Designing a minibinder against a DsbA family protein

The target is a DsbA family protein from Streptomyces indiaensis.

Target sequence: MSDSSSDRSTAPAPAPALEVWCDLQCPDCRTALDDLRALRARYGERLEVRLRHFPLEKNKHAFAAAQAAEEAWEQGRGWPYVEALLGRVEELGRRGEPFLVELARELDLDAEEFDTALIDGRHILFVDADQAEGKAIGVTGTPTYVIGGERLDGGKSQEGLRERIEGIADRLLAGQQEH

Starting binder sequence: MNLRDLELEEVVDLLRQIASSPEIRRELRARSAEELRAFADSLEERHPEQWIQAFAANLRKMAARQ

Folding the sequences together gives this model.
């Protein structure tokens, strides 16, 4: 059983986070998935990988796709849903919101609750808050990575990107050990 | 629940309630198609924000299912 000490900190230092600002109708965000998988495998819980929503206005279904991703997270299957969605991003562009619900059904999510969540607005403010924060920190395209206060653009070139992110992550983790 | 001519702060407050309350979500879905479309019209006319336009589109879908 855990031992409670009066000296023990109740708020451990948070793990560093890699934030990835994505539009879920953007094919460039699909190409980033391999690096994200590798980073999650390498660091595990030592590096938190967060999807941040940045639906671009030119992508008609991106805002709905962001809401769908949040519902998938609510149902415990966020990353599997996002990976499947980006893997079939052309179907989203062609089929729109019915595709988002069908994909949830294919992944054994609660498709009726999913369908309801896409239209009752429960995720709108969360998506808007992400988008507003992205704009405030200078995100203009997707994918954009943020780690350790550094913003890295991934939409045009991803050569060496994983190595750069690993370098920053390792530096942040070494700094935590010194404290 | 007043759904006409909401100011921006009131729309935000409604969406916060929707996010946190299954009961509010059910009440919104129980509104008539005519009421939901009228609310969507008001939002589209008054508020240019992308997220409010998305909410208005959702309301029209909800109305179509009545």
């Amino acid at each position: 059983m855990s031992d409670s000490s009066s000296d023990r900190s109740t708020a451990p230092a948070p793990a560093p986070a890699l934030e990835v600002w994505c539009d879920l109708q953007c094919p460039d965000c699909r190409t980033a998935l391999d690096d994200l998988r590798a980073l999650r495998a390498r660091y595990g819980e030592r590096l938190e990988v967060r999807l941040r929503h940045f639906p671009l206005e030119k992508n008609k279904h991106a805002f709905a796709a962001a809401q769908a991703a949040e519902e998938a997270w609510e149902q415990g299957r966020g990353w599997p849903y996002v990976e499947a969605l980006l893997g079939r991003v052309e179907e989203l562009g062609r089929r729109g919101e019915p595709f988002l619900v069908e994909l949830a059904r294919e992944l054994d999510l609660d498709a009726e609750e999913f369908d309801t969540a896409l239209i009752d607005g429960r995720h709108i403010l969360f998506v808007d808050a992400d988008q507003a924060e992205g704009k405030a920190i200078g995100v203009t395209g997707t994918p954009t990575y943020v780690i350790g206060g550094e913003r890295l653009d991934g939409g045009k070139s991803q050569e060496g990107l994983r190595e750069r992110i690993e370098g920053i992550a390792d530096r942040l983790l070494a700094g935590q050990q010194e404290h | 629940m007043n759904l006409r001519d909401l100011e921006l702060e009131e729309v935000v407050d409604l969406l916060r309630q929707i996010a946190s309350s299954p009961e509010i979500r059910r009440e919104l879905r129980a509104r008539s198609a005519e009421e939901l479309r009228a609310f969507a019209d008001s939002l589209e006319e008054r508020h240019p924000e992308q997220w409010i336009q998305a909410f208005a589109a959702n309301l029209r879908k909800m109305a179509a299912r009545q």

All structures and outcomes here are computed predictions, and none has been checked by experiment.

Variant 1. We begin with A57F, in helix 4 of the binder, and the modelled interface improves. The alanine has no steady contact with the target, whereas the phenylalanine reaches target E97, presumably resting its ring against the nonpolar part of that side chain. Binder Q50 also picks up target E57 and F63, while binder A19 slips away from target R122. We carry A57F forward, and this design becomes the current lead.

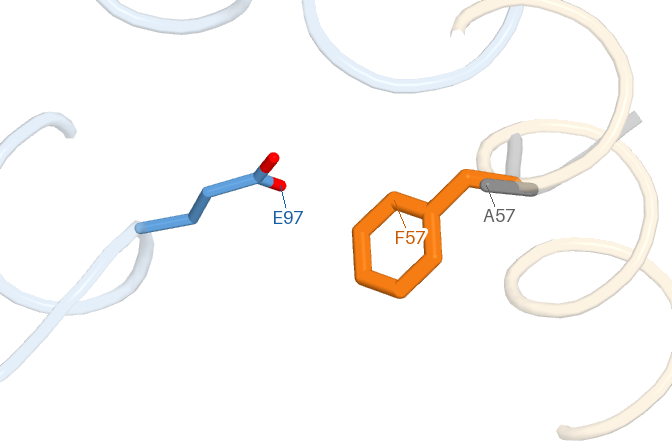
A57F beside target E97, with the old side chain in gray, the new one in orange and the target's residues in blue. Here and below, any dashes link polar atoms that lie close in one sampled model; the text goes by what most predictions agree on, which may be fewer bonds.

Variant 2. Next door in the binder comes N58S, which ranks far lower than the current lead. Like the asparagine, the serine lies against target I119, and it even adds a hydrogen bond to that residue's backbone. But binder L15 and I18 lose target G121, and binder Q50 loses target E57. The shorter side chain may settle the binder differently, at a cost the new bond cannot repay.

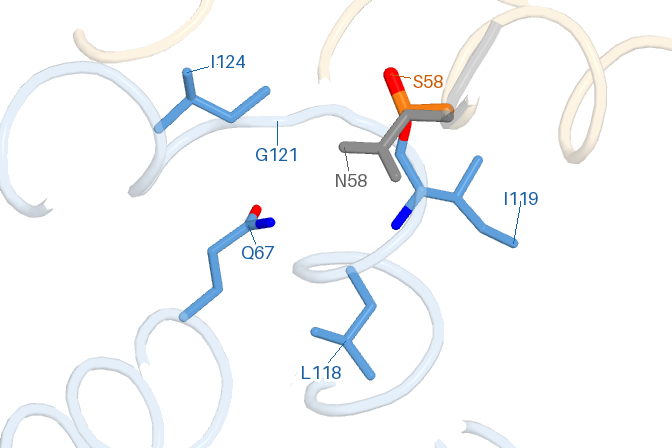
N58S with target Q67, L118, I119, G121 and I124.

Variant 3. In binder helix 2 we try R25W, and the predicted effect is strongly negative. The arginine forms a salt bridge with target D120 and touches target R122, despite their like charges. Tryptophan lies against target T116, I119 and D120, but has no charge to offer. Although some contacts appear elsewhere, binder R29 also loses its salt bridge to D120. Bulk seems a poor substitute for positive charge beside this aspartate.

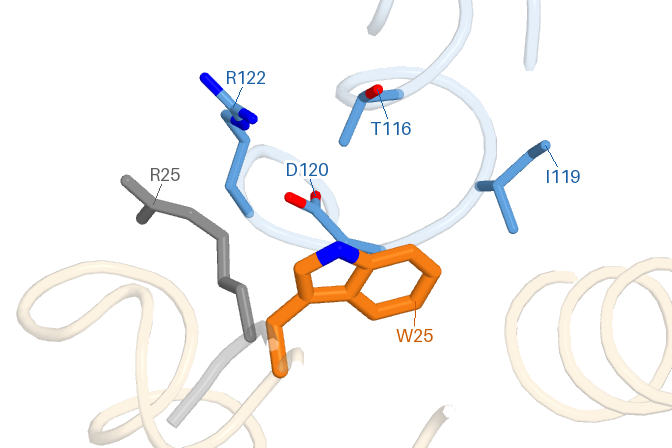
R25W with target T116, I119, D120 and R122.

Variant 4. The same binder position takes the opposite charge in R25D, which is expected to be a much weaker binder. The salt bridge gives way to a negative charge close to target D120, and binder L15 and I18 both lose target G121. Neither replacement keeps the arginine's contact with target R122, so its length and shape may count along with its charge.

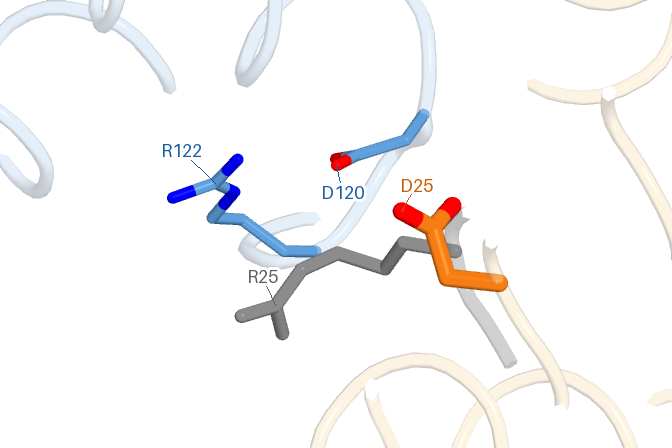
R25D with target D120 and R122.

Variant 5. With A19E, in binder helix 1, the ranking is essentially unchanged. The alanine only grazes target R122, and the glutamate does little more, brushing R122 and F126 without forming a salt bridge. This position seems too peripheral to matter much. Notice that binder R25 loses its bridge to target D120 here, so that bridge alone is unlikely to explain the R25 results. We keep the current lead.

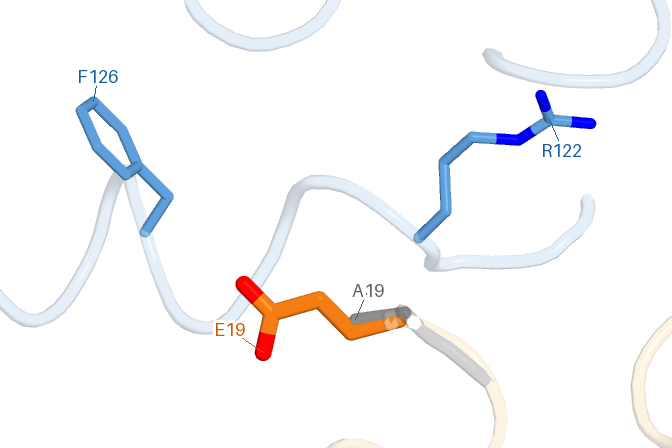
A19E with target R122 and F126.

Variant 6. Staying in binder helix 1, we make L15I, and the modelled interface deteriorates sharply. Leucine spans target G121, I124 and L125, while isoleucine retains only L125. The two are equal in size, but isoleucine branches closer to the backbone, which probably limits its reach here. Farther off, binder Q50 and F57 lose target E57 and E97, respectively.

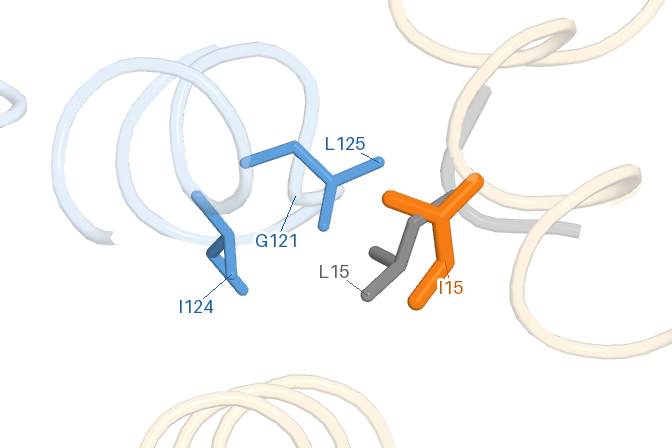
L15I with target G121, I124 and L125.

Variant 7. Near the binder's C-terminus, R65Y ranks far below the current lead. The arginine does two jobs, forming a salt bridge with target D115 and lying along target I119. Tyrosine manages only the second, and the binder's Q50–E57 and F57–E97 contacts with the target go too. The likely lesson is that D115 favors a positively charged partner.

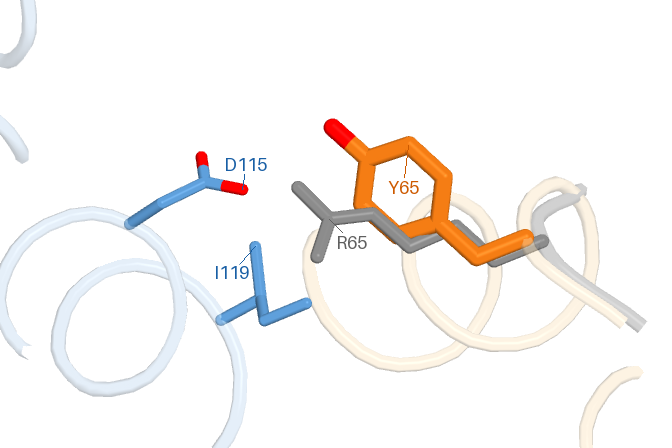
R65Y with target D115 and I119.

Variant 8. We return to binder position 15 with L15Y, and the predicted effect is heavily negative. No reliable bound arrangement emerges, so we cannot say what the tyrosine touches. The space that leucine occupies against target G121, I124 and L125 may not accommodate a large ring with a polar tip.

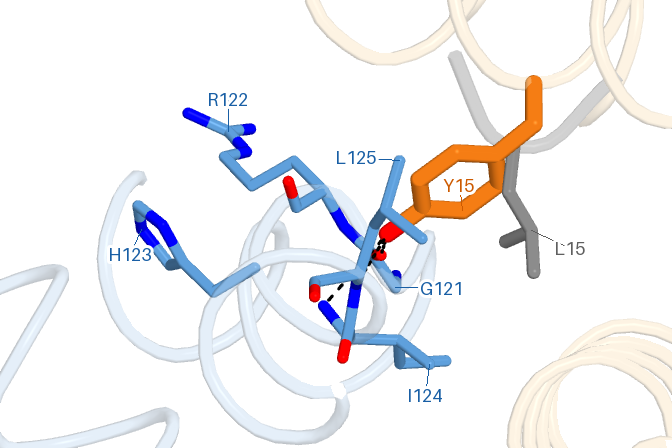
L15Y with target G121, R122, H123, I124 and L125.

Variant 9. A smaller side chain goes into that binder position with L15V, and this design is expected to bind far more weakly. Like isoleucine, valine holds on to target L125 but gives up G121 and I124. With a smaller, an equal-sized and a larger replacement all faring badly, we can infer that the site selects for leucine's particular shape.

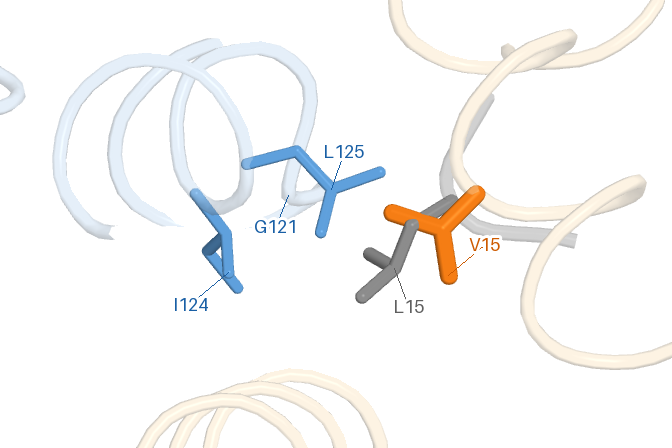
L15V with target G121, I124 and L125.

Variant 10. Back in binder helix 4, N58D ranks much lower. The asparagine rests against target I119, but the variant cannot be placed on the target with confidence. Aspartate is nearly the same shape, so chemistry is the natural suspect. It brings a negative charge near the target's backbone carbonyls and D120, and it cannot donate a hydrogen bond.

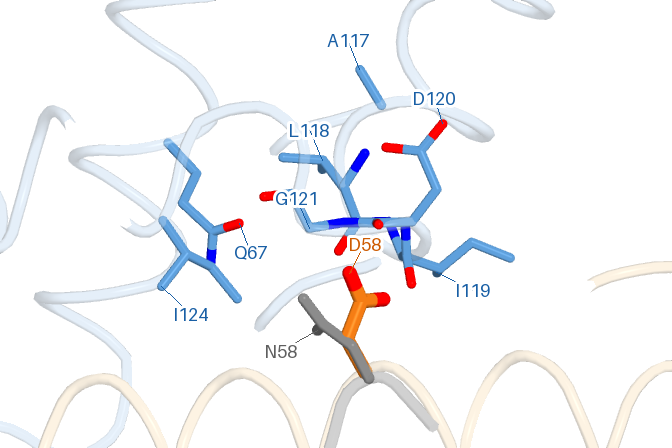
N58D overlaid on the current lead's pose, with target Q67, L118, I119, D120 and G121.

Variant 11. Now we try N58F in the binder, and the modelled interface deteriorates severely. Again there is no dependable pose from which to read contacts. Taken with serine and aspartate, this suggests that the spot beside target I119 suits a neutral, polar side chain of just asparagine's size.

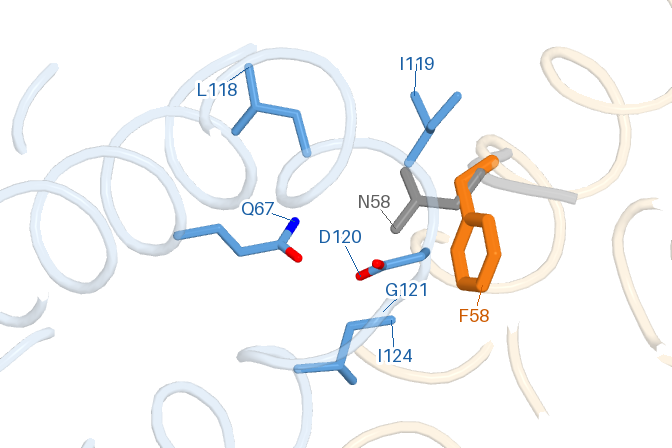
N58F with target Q67, L118, I119, D120, G121 and I124.

Variant 12. For Q50I, earlier in binder helix 4, the predicted effect is negative and large. The glutamine hydrogen-bonds to the backbone of target P55 and to target Q131, while lying against target E57 and F63. Isoleucine can make neither bond and merely skims E57. This part of the target appears to need a long side chain with a polar end.

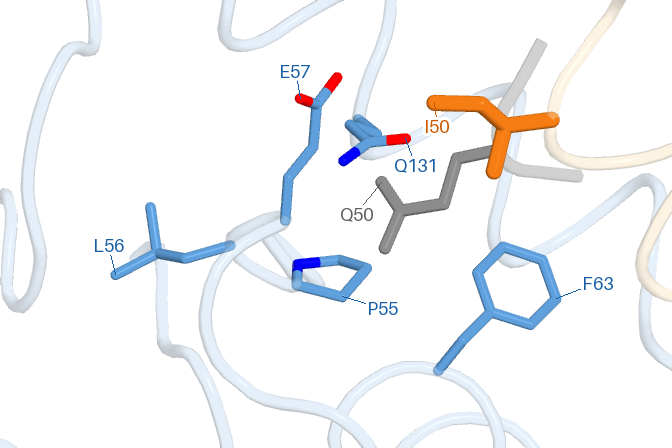
Q50I with target P55, L56, E57, F63 and Q131.

Variant 13. The binder mutation F55H swaps one ring for another, and it ranks far lower. Histidine still touches target I124, as phenylalanine does, so the direct contact explains little. Elsewhere, binder Q50 loses target E57 and F63, and binder F57 loses target E97. A smaller, more polar ring may support helix 4 less well on this hydrophobic surface.

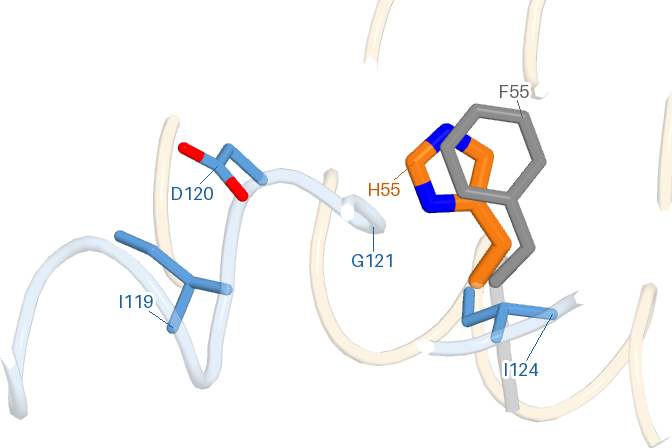
F55H with target I119, D120, G121 and I124.

Variant 14. With M62L, also in binder helix 4, we expect a weaker binder, though the drop is more moderate. Methionine reaches both target I119 and D120, whereas leucine touches only I119, and binder F57 again parts from target E97. The longer, more flexible methionine probably follows this surface better than a branched side chain can.

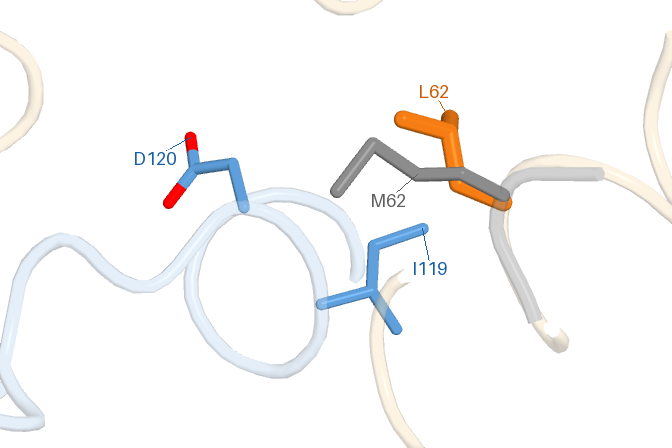
M62L with target I119 and D120.

Variant 15. We revisit binder position 55 with F55Q, and the modelled interface deteriorates greatly. Glutamine keeps the contact with target I124, but binder L15 loses target G121 and I124, and binder Q50 loses target E57. Both polar replacements thus disturb other contacts, which suggests that phenylalanine's hydrophobic bulk helps seat the surrounding residues.

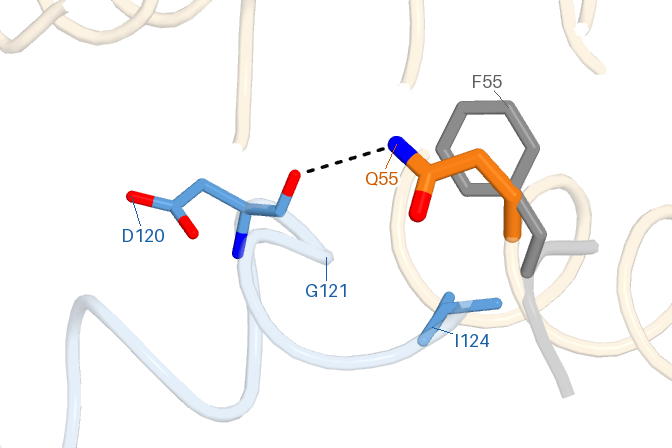
F55Q with target D120, G121 and I124.

Variant 16. Next is W51M in binder helix 4, and the predicted effect is roughly neutral. Tryptophan covers target F63, I124, L125 and D128, and methionine keeps all but L125. Binder L15 also loses target G121, at no evident cost. The full bulk of tryptophan seems unnecessary on this largely hydrophobic patch, but the current lead stays as it is.

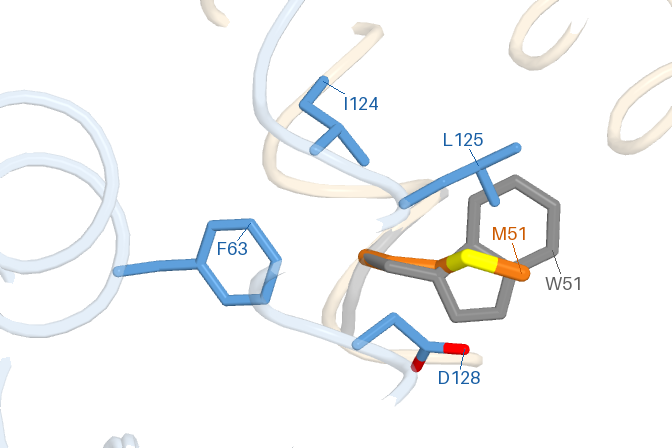
W51M with target F63, I124, L125 and D128.

Variant 17. At the same binder position we try W51F, and it ranks higher. Phenylalanine touches target F63, I124, L125 and D128, just as tryptophan does. Binder V12 now reaches target L125, while binder L15 loses target G121. The smaller ring may cover the patch while letting helix 1 settle against L125, though the contacts do not prove this. W51F joins A57F in the current lead.

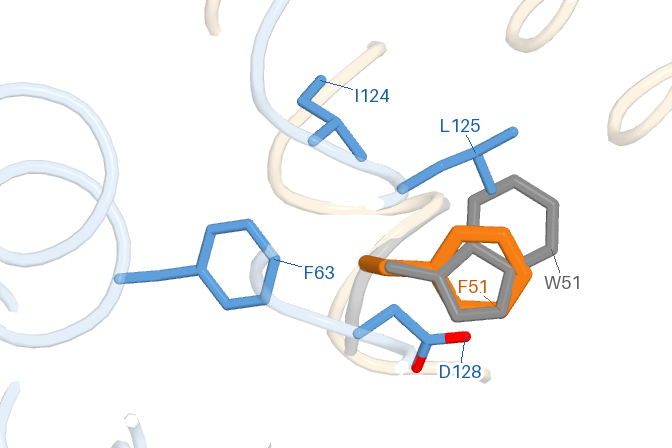
W51F with target F63, I124, L125 and D128.

Variant 18. From there we make F51I in the binder, which is expected to bind much more weakly than the current lead. Isoleucine retains target I124, L125 and D128 but misses F63. Binder V12 loses target L125, and binder Q50 loses target E57 and its hydrogen bond to the target's P55 backbone. Tryptophan, methionine and phenylalanine all reach F63, so that reach is probably what this position needs.

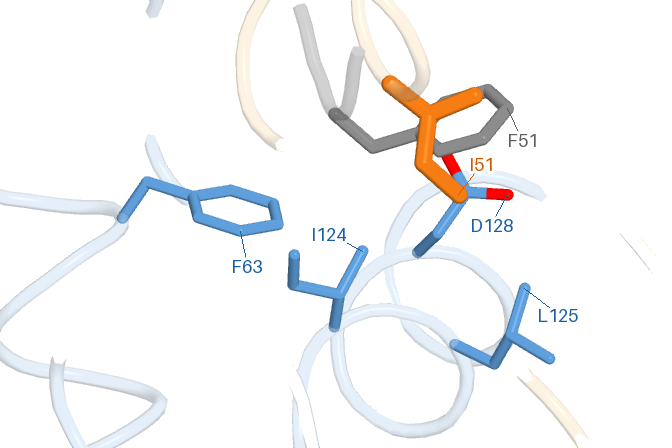
F51I with target F63, I124, L125 and D128.

The best design overall is variant 17, carrying A57F and W51F. It ranks far higher than the starting binder, and its interface is predicted with confidence.

Final binder sequence: MNLRDLELEEVVDLLRQIASSPEIRRELRARSAEELRAFADSLEERHPEQFIQAFAFNLRKMAARQ

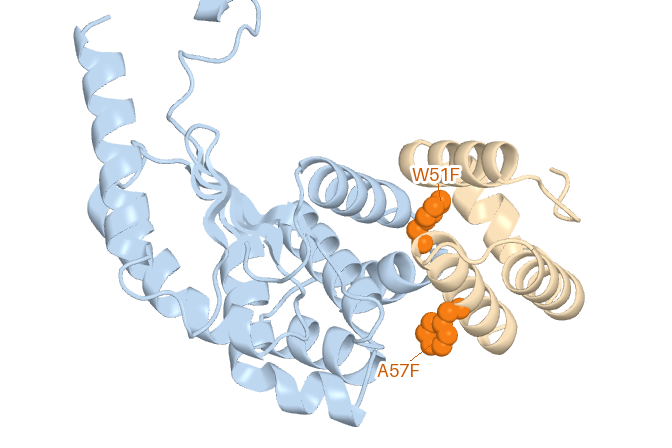
The whole final complex, with the target in pale blue, the binder in pale orange and the side chains that differ from the start as orange spheres.

So what does this target want? On the hydrophobic surface formed by its F63, I124 and L125, the predictions favor carefully shaped nonpolar side chains. That means leucine at binder position 15, phenylalanine at 55, and something at 51 long enough to reach F63, with phenylalanine the best of those tried. They also favor phenylalanine at binder position 57, against target E97, and methionine at 62, across target I119 and D120.

Around that surface, the predictions favor specific polar partners. Binder R25 and R65 supply positive charge to target D120 and D115, and the untested R29 also pairs with D120. Binder Q50 hydrogen-bonds to target Q131 and the P55 backbone, and in the final model binder N58 does so to target Q67 and the L118 backbone.

The predictions argue against isoleucine, valine or tyrosine at binder position 15, isoleucine at 50 or 51, polar residues at 55, and leucine at 62. They also discourage replacing R25 or R65, or changing the size or charge of N58. Even a substitution that looks conservative can cost a great deal in these models, often with contacts lost well away from the mutation.